# Recognition of an antibiotic biosynthesis monooxygenase by a minibinder

The target is an antibiotic biosynthesis monooxygenase from Actinomycetota.

Target sequence: MFVNLVRFPALVEGREAAFVEWFERSNKVYRDFPGFVLRRLLRSADGSYAAVVEHASELTFMAMHTSPERQQMWDEVEPLLQGRPEPAFFEVVDEVLPESCSLEDRS

Starting binder sequence: QGKLERMFKKYDKMTPKQREKYIKKVKKEVKKGVSKKDLLNLLKKYHKSQVALDFIIGVLEAVEEMAEAGNEEAKSILKDAFALMRKLLGGQ

Structure prediction before any mutation:
């Protein structure tokens, strides 16, 4: 399992609603890629945004990250940001889930 | 000009349907042996081309199969290729 933790820069003033709408719409694009596991939008108490993106492997992540669909999503979000997102890449080395959260509920 | 670059140049001139067929031939050739240097040079030279990135991903799929079969050079190739992709592409 491969994880990208993305820290977003400050948003262009007044564009928060557009950014959140973009993220929601982009999820529909990204969920269809082979190896997709999950994607979450996070907001800290100071109002900054981050995302968690998990894939089955680094190869499946890179196939998505280099896709024309990903490039189009970047072209749409770039005008909403005051800089570049900052990725950080991790391999999952341990995980635990609640018993009520089975893989069948994720299909 | 290395073998991978010659195959990419041919791939680049094809229609999308022709590329789907040709990449299978490329993967078979890669499994016979692939130069890490040629792959990394291709990525450095063409990382801004979507067609080149599609080609490189196809090559890496074949290298991953080799690594899963226990090929140590293939494991080394994957490690270095992903490190370079993170460096060249990770800020977008």
């Amino acid at each position: 399992m491969f994880v990208n933790l993305v820290r977003f820069p400050a948003l262009v003033e007044g564009r928060e609603a557009a950014f959140v709408e973009w993220f929601e719409r982009s999820n529909k694009v990204y969920r269809d890629f082979p190896g997709f596991v999950l994607r979450r939008l996070l907001r800290s108490a100071d109002g900054s945004y981050a995302a968690v993106v998990e894939h089955a492997s680094e190869l499946t992540f890179m196939a998505m990250h280099t896709s024309p669909e990903r490039q189009q999503m970047w072209d749409e979000v770039e005008p909403l940001l005051q800089g570049r997102p900052e990725p950080a890449f991790f391999e999952v080395v341990d995980e635990v889930l609640p018993e009520s959260c089975s893989l069948e509920d994720r299909s | 000009q290395g073998k991978l670059e010659r195959m990419f140049k041919k791939y680049d001139k094809m229609t999308p349907k022709q590329r789907e067929k040709y990449i299978k031939k490329v993967k078979k050739e890669v499994k016979k042996g692939v130069s890490k240097k040629d792959l990394l040079n291709l990525l450095k030279k063409y990382h801004k081309s979507q067609v080149a990135l599609d080609f490189i991903i196809g090559v890496l799929e074949a290298v991953e199969e080799m690594a899963e079969a226990g090929n140590e050079e293939a494991k080394s190739i994957l490690k270095d290729a992903f490190a370079l992709m993170r460096k060249l592409l990770g800020g977008q």

All structures and binding outcomes described here are computed predictions, not measurements.

## Round 1: glutamate 64 to asparagine

Mutating the binder's glutamate 64 to asparagine, in helix 4, is predicted to be helpful. Both side chains lie against target Leu59, so the contacts alone do not explain the gain. A shorter, neutral amide may be easier to accommodate beside a hydrophobic residue than a carboxylate. This variant becomes the working design.

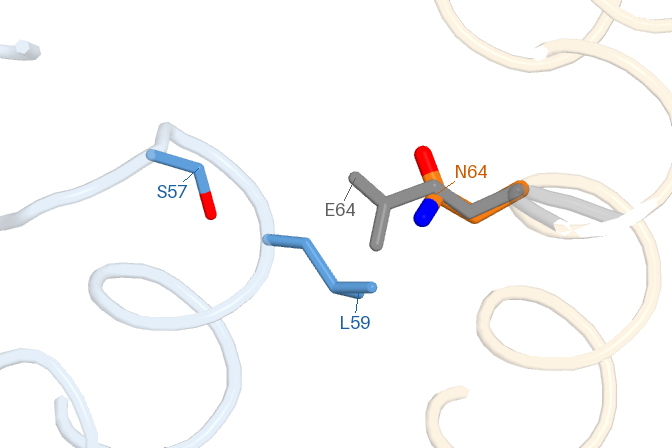
Glutamate 64 to asparagine, with the old side chain in gray, the new one in orange, and target Ser57 and Leu59 in blue. Dashes in these pictures mark polar contacts in a single prediction; a bond that most other predictions lack is treated as absent in the text.

## Round 2: phenylalanine 82 to valine

In binder helix 5, changing phenylalanine 82 to valine is expected to reduce affinity sharply. The phenyl ring rests against target Glu58, Leu59 and Met62, whereas the valine variant cannot be placed reliably on the target. A short, branched side chain probably cannot span this patch. Phe82 stays.

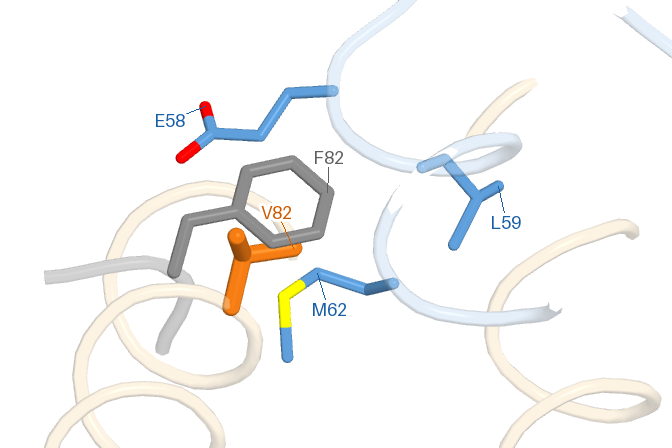
Phenylalanine 82 to valine, with target Glu58, Leu59 and Met62.

## Round 3: phenylalanine 82 to methionine

The mutation of phenylalanine 82 to methionine is predicted to be harmful. Methionine still reaches target Glu58, Leu59 and Met62, and binder Leu60 and Arg86 gain contact with target Leu59 and Glu58, respectively. However, binder Leu89 loses its backbone hydrogen bond to target His65. A flexible chain may seat the helix differently from a rigid ring, and the working design is unchanged.

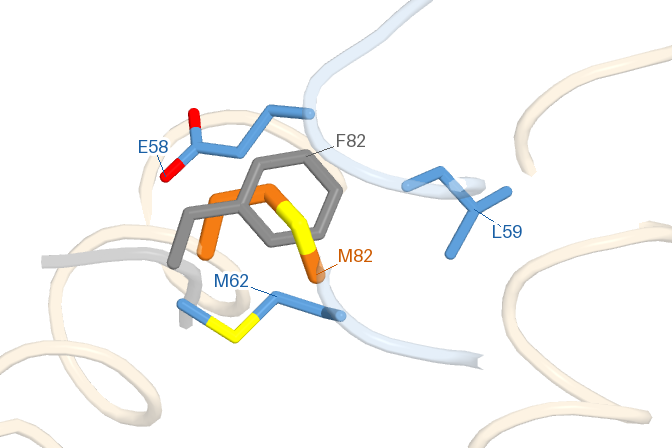
Phenylalanine 82 to methionine, beside target Glu58, Leu59 and Met62.

## Round 4: arginine 86 to glutamate

Changing arginine 86 to glutamate, in binder helix 5, is predicted to be very harmful. Arginine forms a salt bridge with target Glu58 and touches target Phe89, but glutamate keeps only the latter contact. The likely cost is both the lost ion pair and a new repulsion between carboxylates. Arg86 is retained.

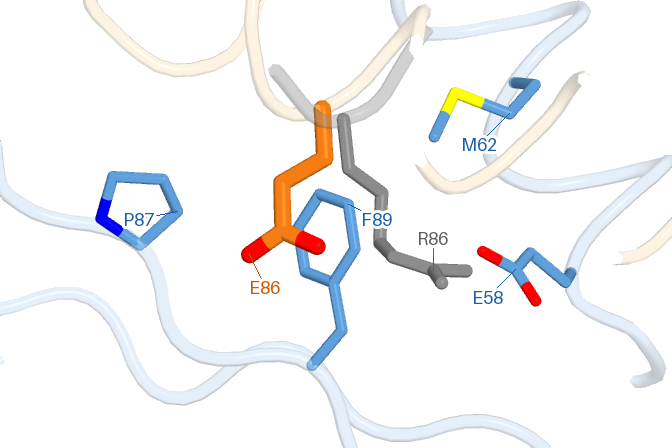
Arginine 86 to glutamate, with target Glu58, Met62, Pro87 and Phe89.

## Round 5: phenylalanine 82 to histidine

Mutating the binder's phenylalanine 82 to histidine is expected to reduce affinity greatly. Histidine meets target Glu58 and Leu59 but no longer Met62. Binder Leu60 gains contact with target Leu59, while binder Gln92 loses its backbone hydrogen bond to target Arg70. Aromaticity alone seems insufficient when the ring is smaller and more polar. The mutation is dropped.

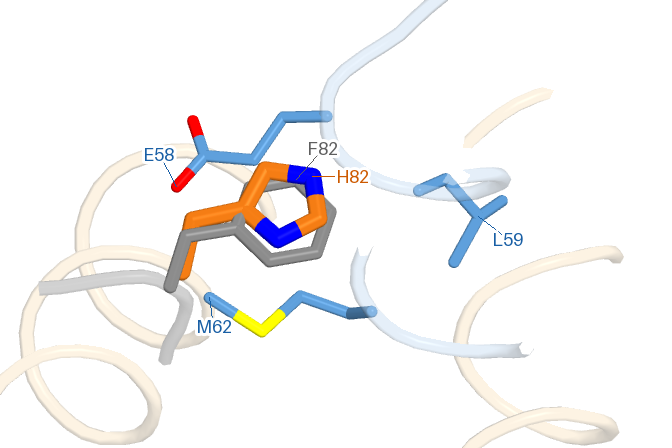
Phenylalanine 82 to histidine, near target Glu58, Leu59 and Met62.

## Round 6: isoleucine 57 to valine

In binder helix 4, shortening isoleucine 57 to valine is predicted to be harmful. Isoleucine touches target Met62 and Ala63, whereas valine reaches only Ala63. The missing carbon presumably leaves this hydrophobic surface less well covered, and the working design keeps Ile57.

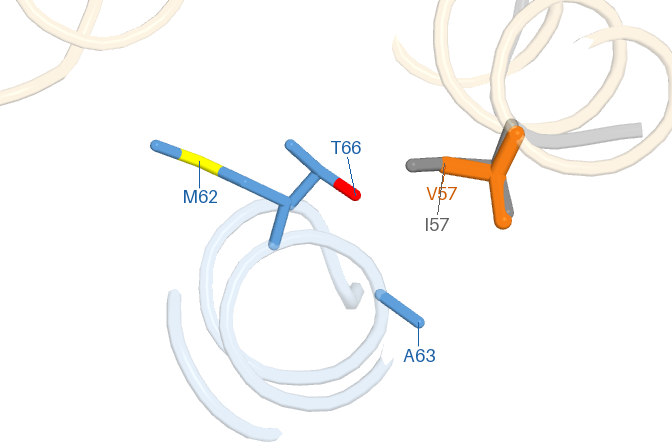
Isoleucine 57 to valine, with target Met62, Ala63 and Thr66.

## Round 7: leucine 89 to phenylalanine

Changing leucine 89 to phenylalanine, in binder helix 5, is expected to enhance affinity. The backbone hydrogen bond to target His65 persists, and the ring adds contact with target Thr66. The larger side chain appears to cover more surface without disturbing the main chain. Phe89 joins the working design.

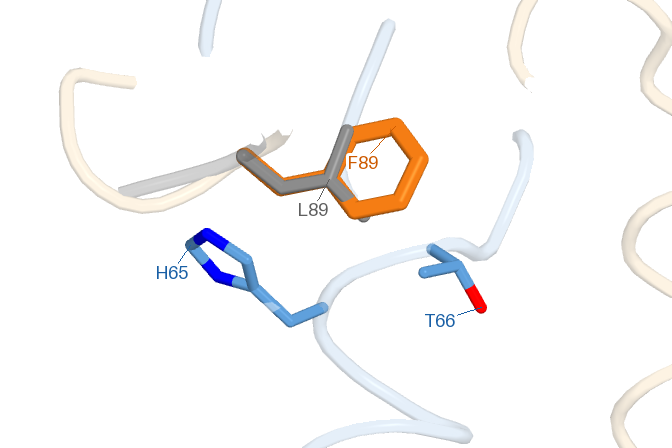
Leucine 89 to phenylalanine, with target His65 and Thr66.

## Round 8: phenylalanine 89 to methionine

Taking the binder's new phenylalanine 89 to methionine is predicted to be harmful. Methionine preserves the contact with target Thr66 but gives up the backbone hydrogen bond to target His65. Unlike leucine or methionine, phenylalanine supports both interactions, perhaps through its rigid bulk, and it remains in place.

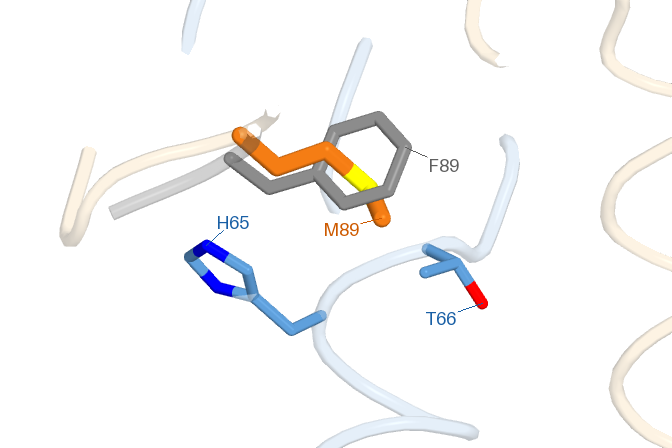
Phenylalanine 89 to methionine, beside target His65 and Thr66.

## Round 9: leucine 60 to arginine

The mutation of leucine 60 to arginine, in binder helix 4, is predicted to be severely harmful. Leucine only grazes target Leu59, yet with arginine no dependable binding arrangement emerges. So light a contact hardly explains the loss. A long, charged side chain may crowd the hydrophobic patch or disturb the binder's own helices. Leu60 is kept.

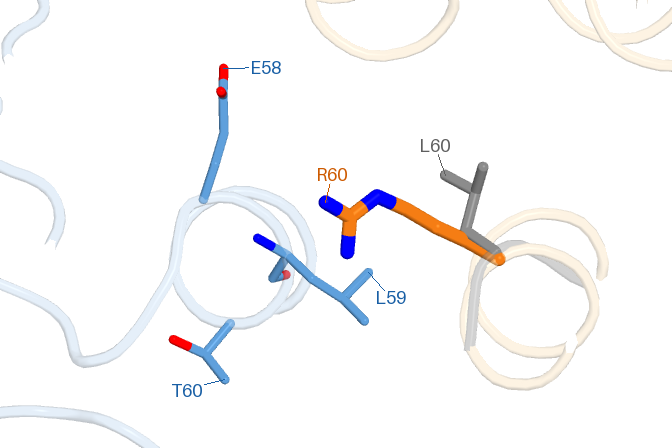
Leucine 60 to arginine, with the variant overlaid on the earlier design's pose beside target Glu58, Leu59 and Thr60.

## Round 10: glutamine 50 to methionine

Changing glutamine 50 to methionine, in binder helix 4, is predicted to be harmless but brings no gain. Both residues lean against target Pro68, although only glutamine hydrogen-bonds to the backbone of target Thr66. That bond may contribute little, or nonpolar contact may compensate for it. The working design retains Gln50.

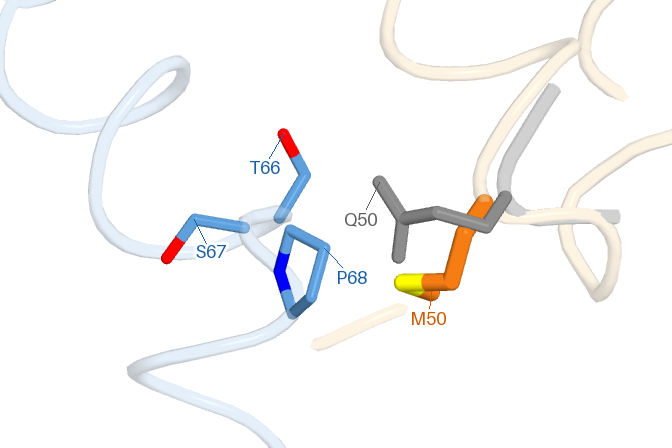
Glutamine 50 to methionine, with target Thr66, Ser67 and Pro68.

## Round 11: phenylalanine 82 to leucine

Mutating the binder's phenylalanine 82 to leucine is expected to reduce affinity. Like the ring, leucine contacts target Glu58, Leu59 and Met62. Binder Leu60 gains contact with target Leu59, and binder Arg86 with target Glu58 and Met62, but binder Gln92 parts from target Trp74. As with methionine, hydrophobic bulk seems to replace the broad, flat ring only in part. Phe82 stays.

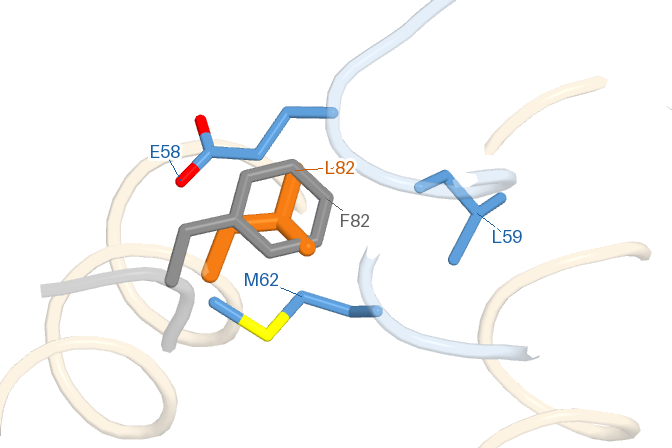
Phenylalanine 82 to leucine, with target Glu58, Leu59 and Met62.

## Round 12: glutamate 61 to arginine

A charge reversal in binder helix 4, glutamate 61 to arginine, is expected to leave affinity about the same. Glutamate brushes target Leu59, and arginine makes similarly faint contact with target Leu59 and Ala63. The position is probably too peripheral for the sign of its charge to matter. The mutation is not adopted.

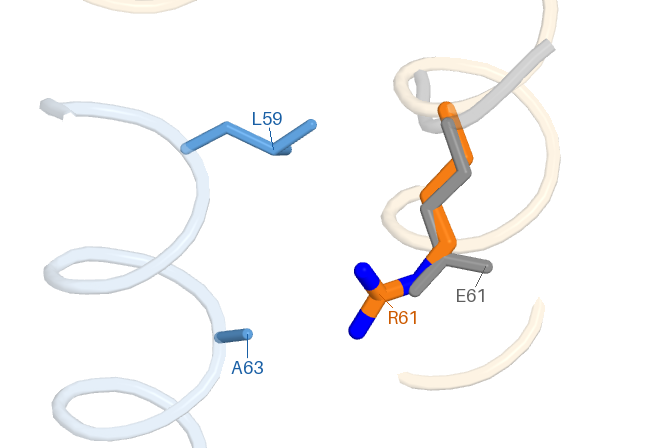
Glutamate 61 to arginine, near target Leu59 and Ala63.

## Round 13: glutamine 92 to alanine

At the binder's C-terminus, trimming glutamine 92 to alanine is predicted to be harmful. Glutamine lies against target Trp74 and makes a backbone hydrogen bond to target Arg70, while alanine holds no lasting contact. Since alanine has the same backbone groups, the longer side chain probably helps hold them in position. Gln92 is retained.

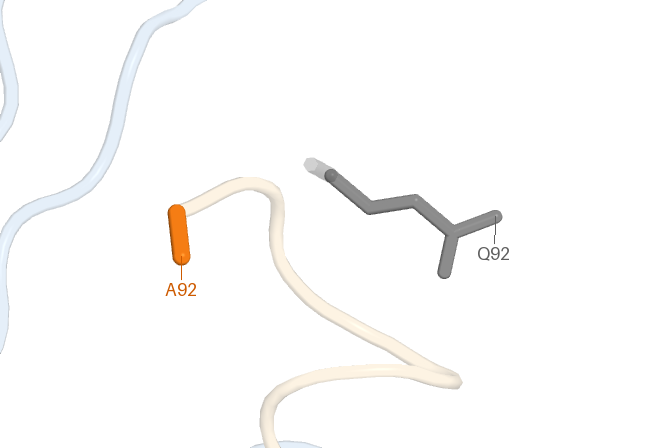
Glutamine 92 to alanine, with the old binder overlaid on the new pose and no target residue near enough to draw.

## Round 14: methionine 85 to valine

Changing methionine 85 to valine, in binder helix 5, is expected to reduce affinity steeply. Either residue touches target Met62, but with valine, binder Phe89 loses its hold on target His65 and Thr66, and binder Gln92 leaves target Trp74. Valine is shorter and less suited to a helix, so it may shift the segment that follows. Met85 remains.

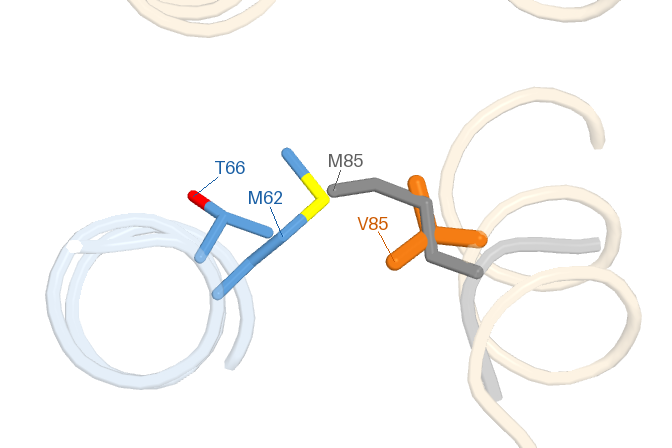
Methionine 85 to valine, with target Met62 and Thr66.

## Round 15: glycine 91 to histidine

In the binder's terminal loop, mutating glycine 91 to histidine is predicted to be helpful. Glycine's backbone hydrogen bond to target Arg84 gives way to histidine contacts across target Arg84, Glu86 and Pro87. Binder Arg86 also gains contact with target Met62. The added surface plausibly outweighs the lost bond, and His91 enters the working design.

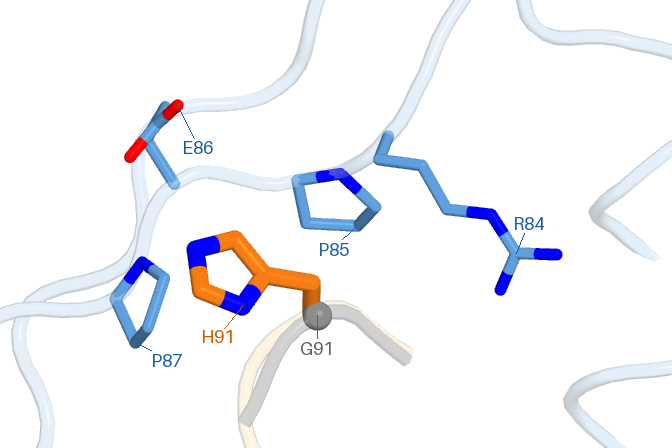
Glycine 91 to histidine, with target Arg84, Pro85, Glu86 and Pro87.

## Round 16: glutamine 92 to methionine

The mutation of the binder's glutamine 92 to methionine is predicted to be neutral. Methionine preserves both the backbone hydrogen bond to target Arg70 and the contact with target Trp74. Together with the alanine result, this suggests that reach matters more here than the amide group. The working design keeps Gln92.

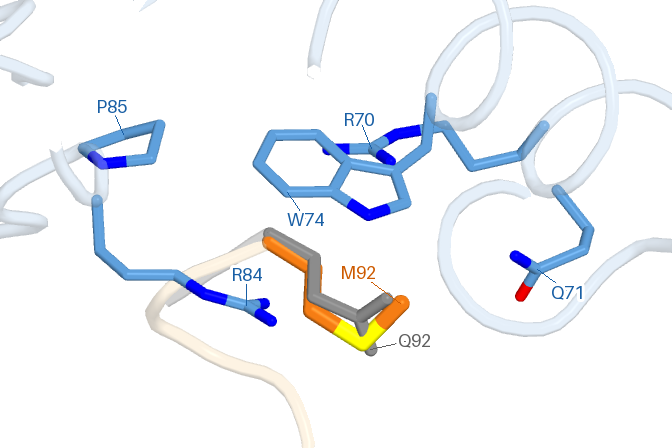
Glutamine 92 to methionine, with target Arg70, Gln71, Trp74, Arg84 and Pro85.

## Round 17: lysine 28 to glutamate

Little change in affinity is expected from lysine 28 to glutamate, in binder helix 2. Neither side chain engages the target consistently, which probably explains the tolerance of a reversed charge. Lys28 stays.

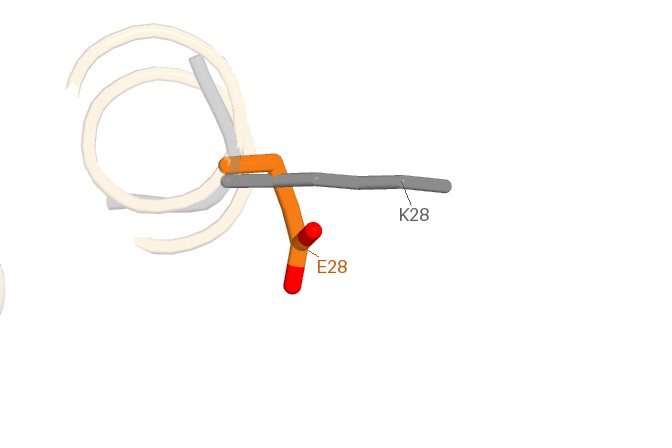
Lysine 28 to glutamate, with no target residue close enough to show.

## Round 18: histidine 47 to proline

Changing histidine 47 to proline, in a binder loop, is predicted to be harmless, without benefit. Neither residue has a persistent partner on the target, and the loop apparently accepts proline's restricted backbone. The mutation is not carried forward.

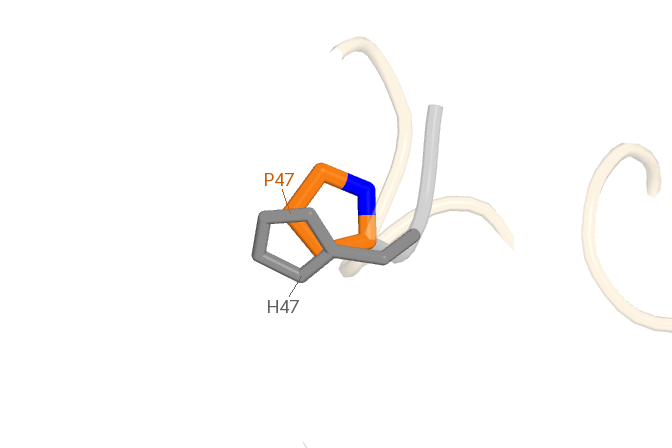
Histidine 47 to proline, with no target residue within drawing range.

## The resulting design

The best design overall combines glutamate 64 to asparagine, leucine 89 to phenylalanine and glycine 91 to histidine. Together they are expected to enhance affinity greatly over the starting binder, and the interface is modelled with confidence.

Final binder sequence: QGKLERMFKKYDKMTPKQREKYIKKVKKEVKKGVSKKDLLNLLKKYHKSQVALDFIIGVLEAVNEMAEAGNEEAKSILKDAFALMRKLFGHQ

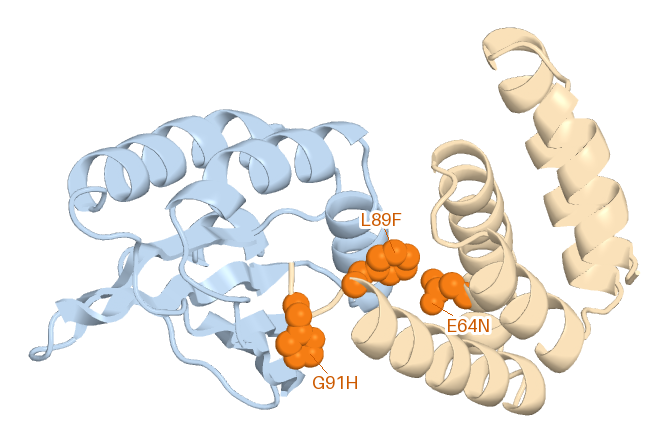
The whole final complex, with the target in pale blue, the binder in pale orange and the side chains that differ from the start as orange spheres.

## What this target wants from a binder

The predictions favor hydrophobic cover for the target helix bearing Leu59, Met62, Ala63 and Thr66. From binder helix 5, this means phenylalanine at 82, a long methionine at 85 and phenylalanine at 89, alongside a positive Arg86 that pairs with target Glu58. From helix 4, Leu53 and Ile57 add nonpolar contact, and neutral asparagine is preferred to glutamate at 64. In the binder's tail, the models favor histidine at 91 against the target loop from Arg84 to Pro87, and a long side chain at 92, glutamine or methionine, that reaches target Trp74 while the backbone meets target Arg70.

The substitutions tried at binder positions 28, 47, 50 and 61 make little predicted difference. The predictions weigh against methionine or leucine at 82, methionine at 89, and shortening residue 57 or 92. They weigh most heavily against valine or histidine at 82, valine at 85, glutamate at 86 and arginine at 60.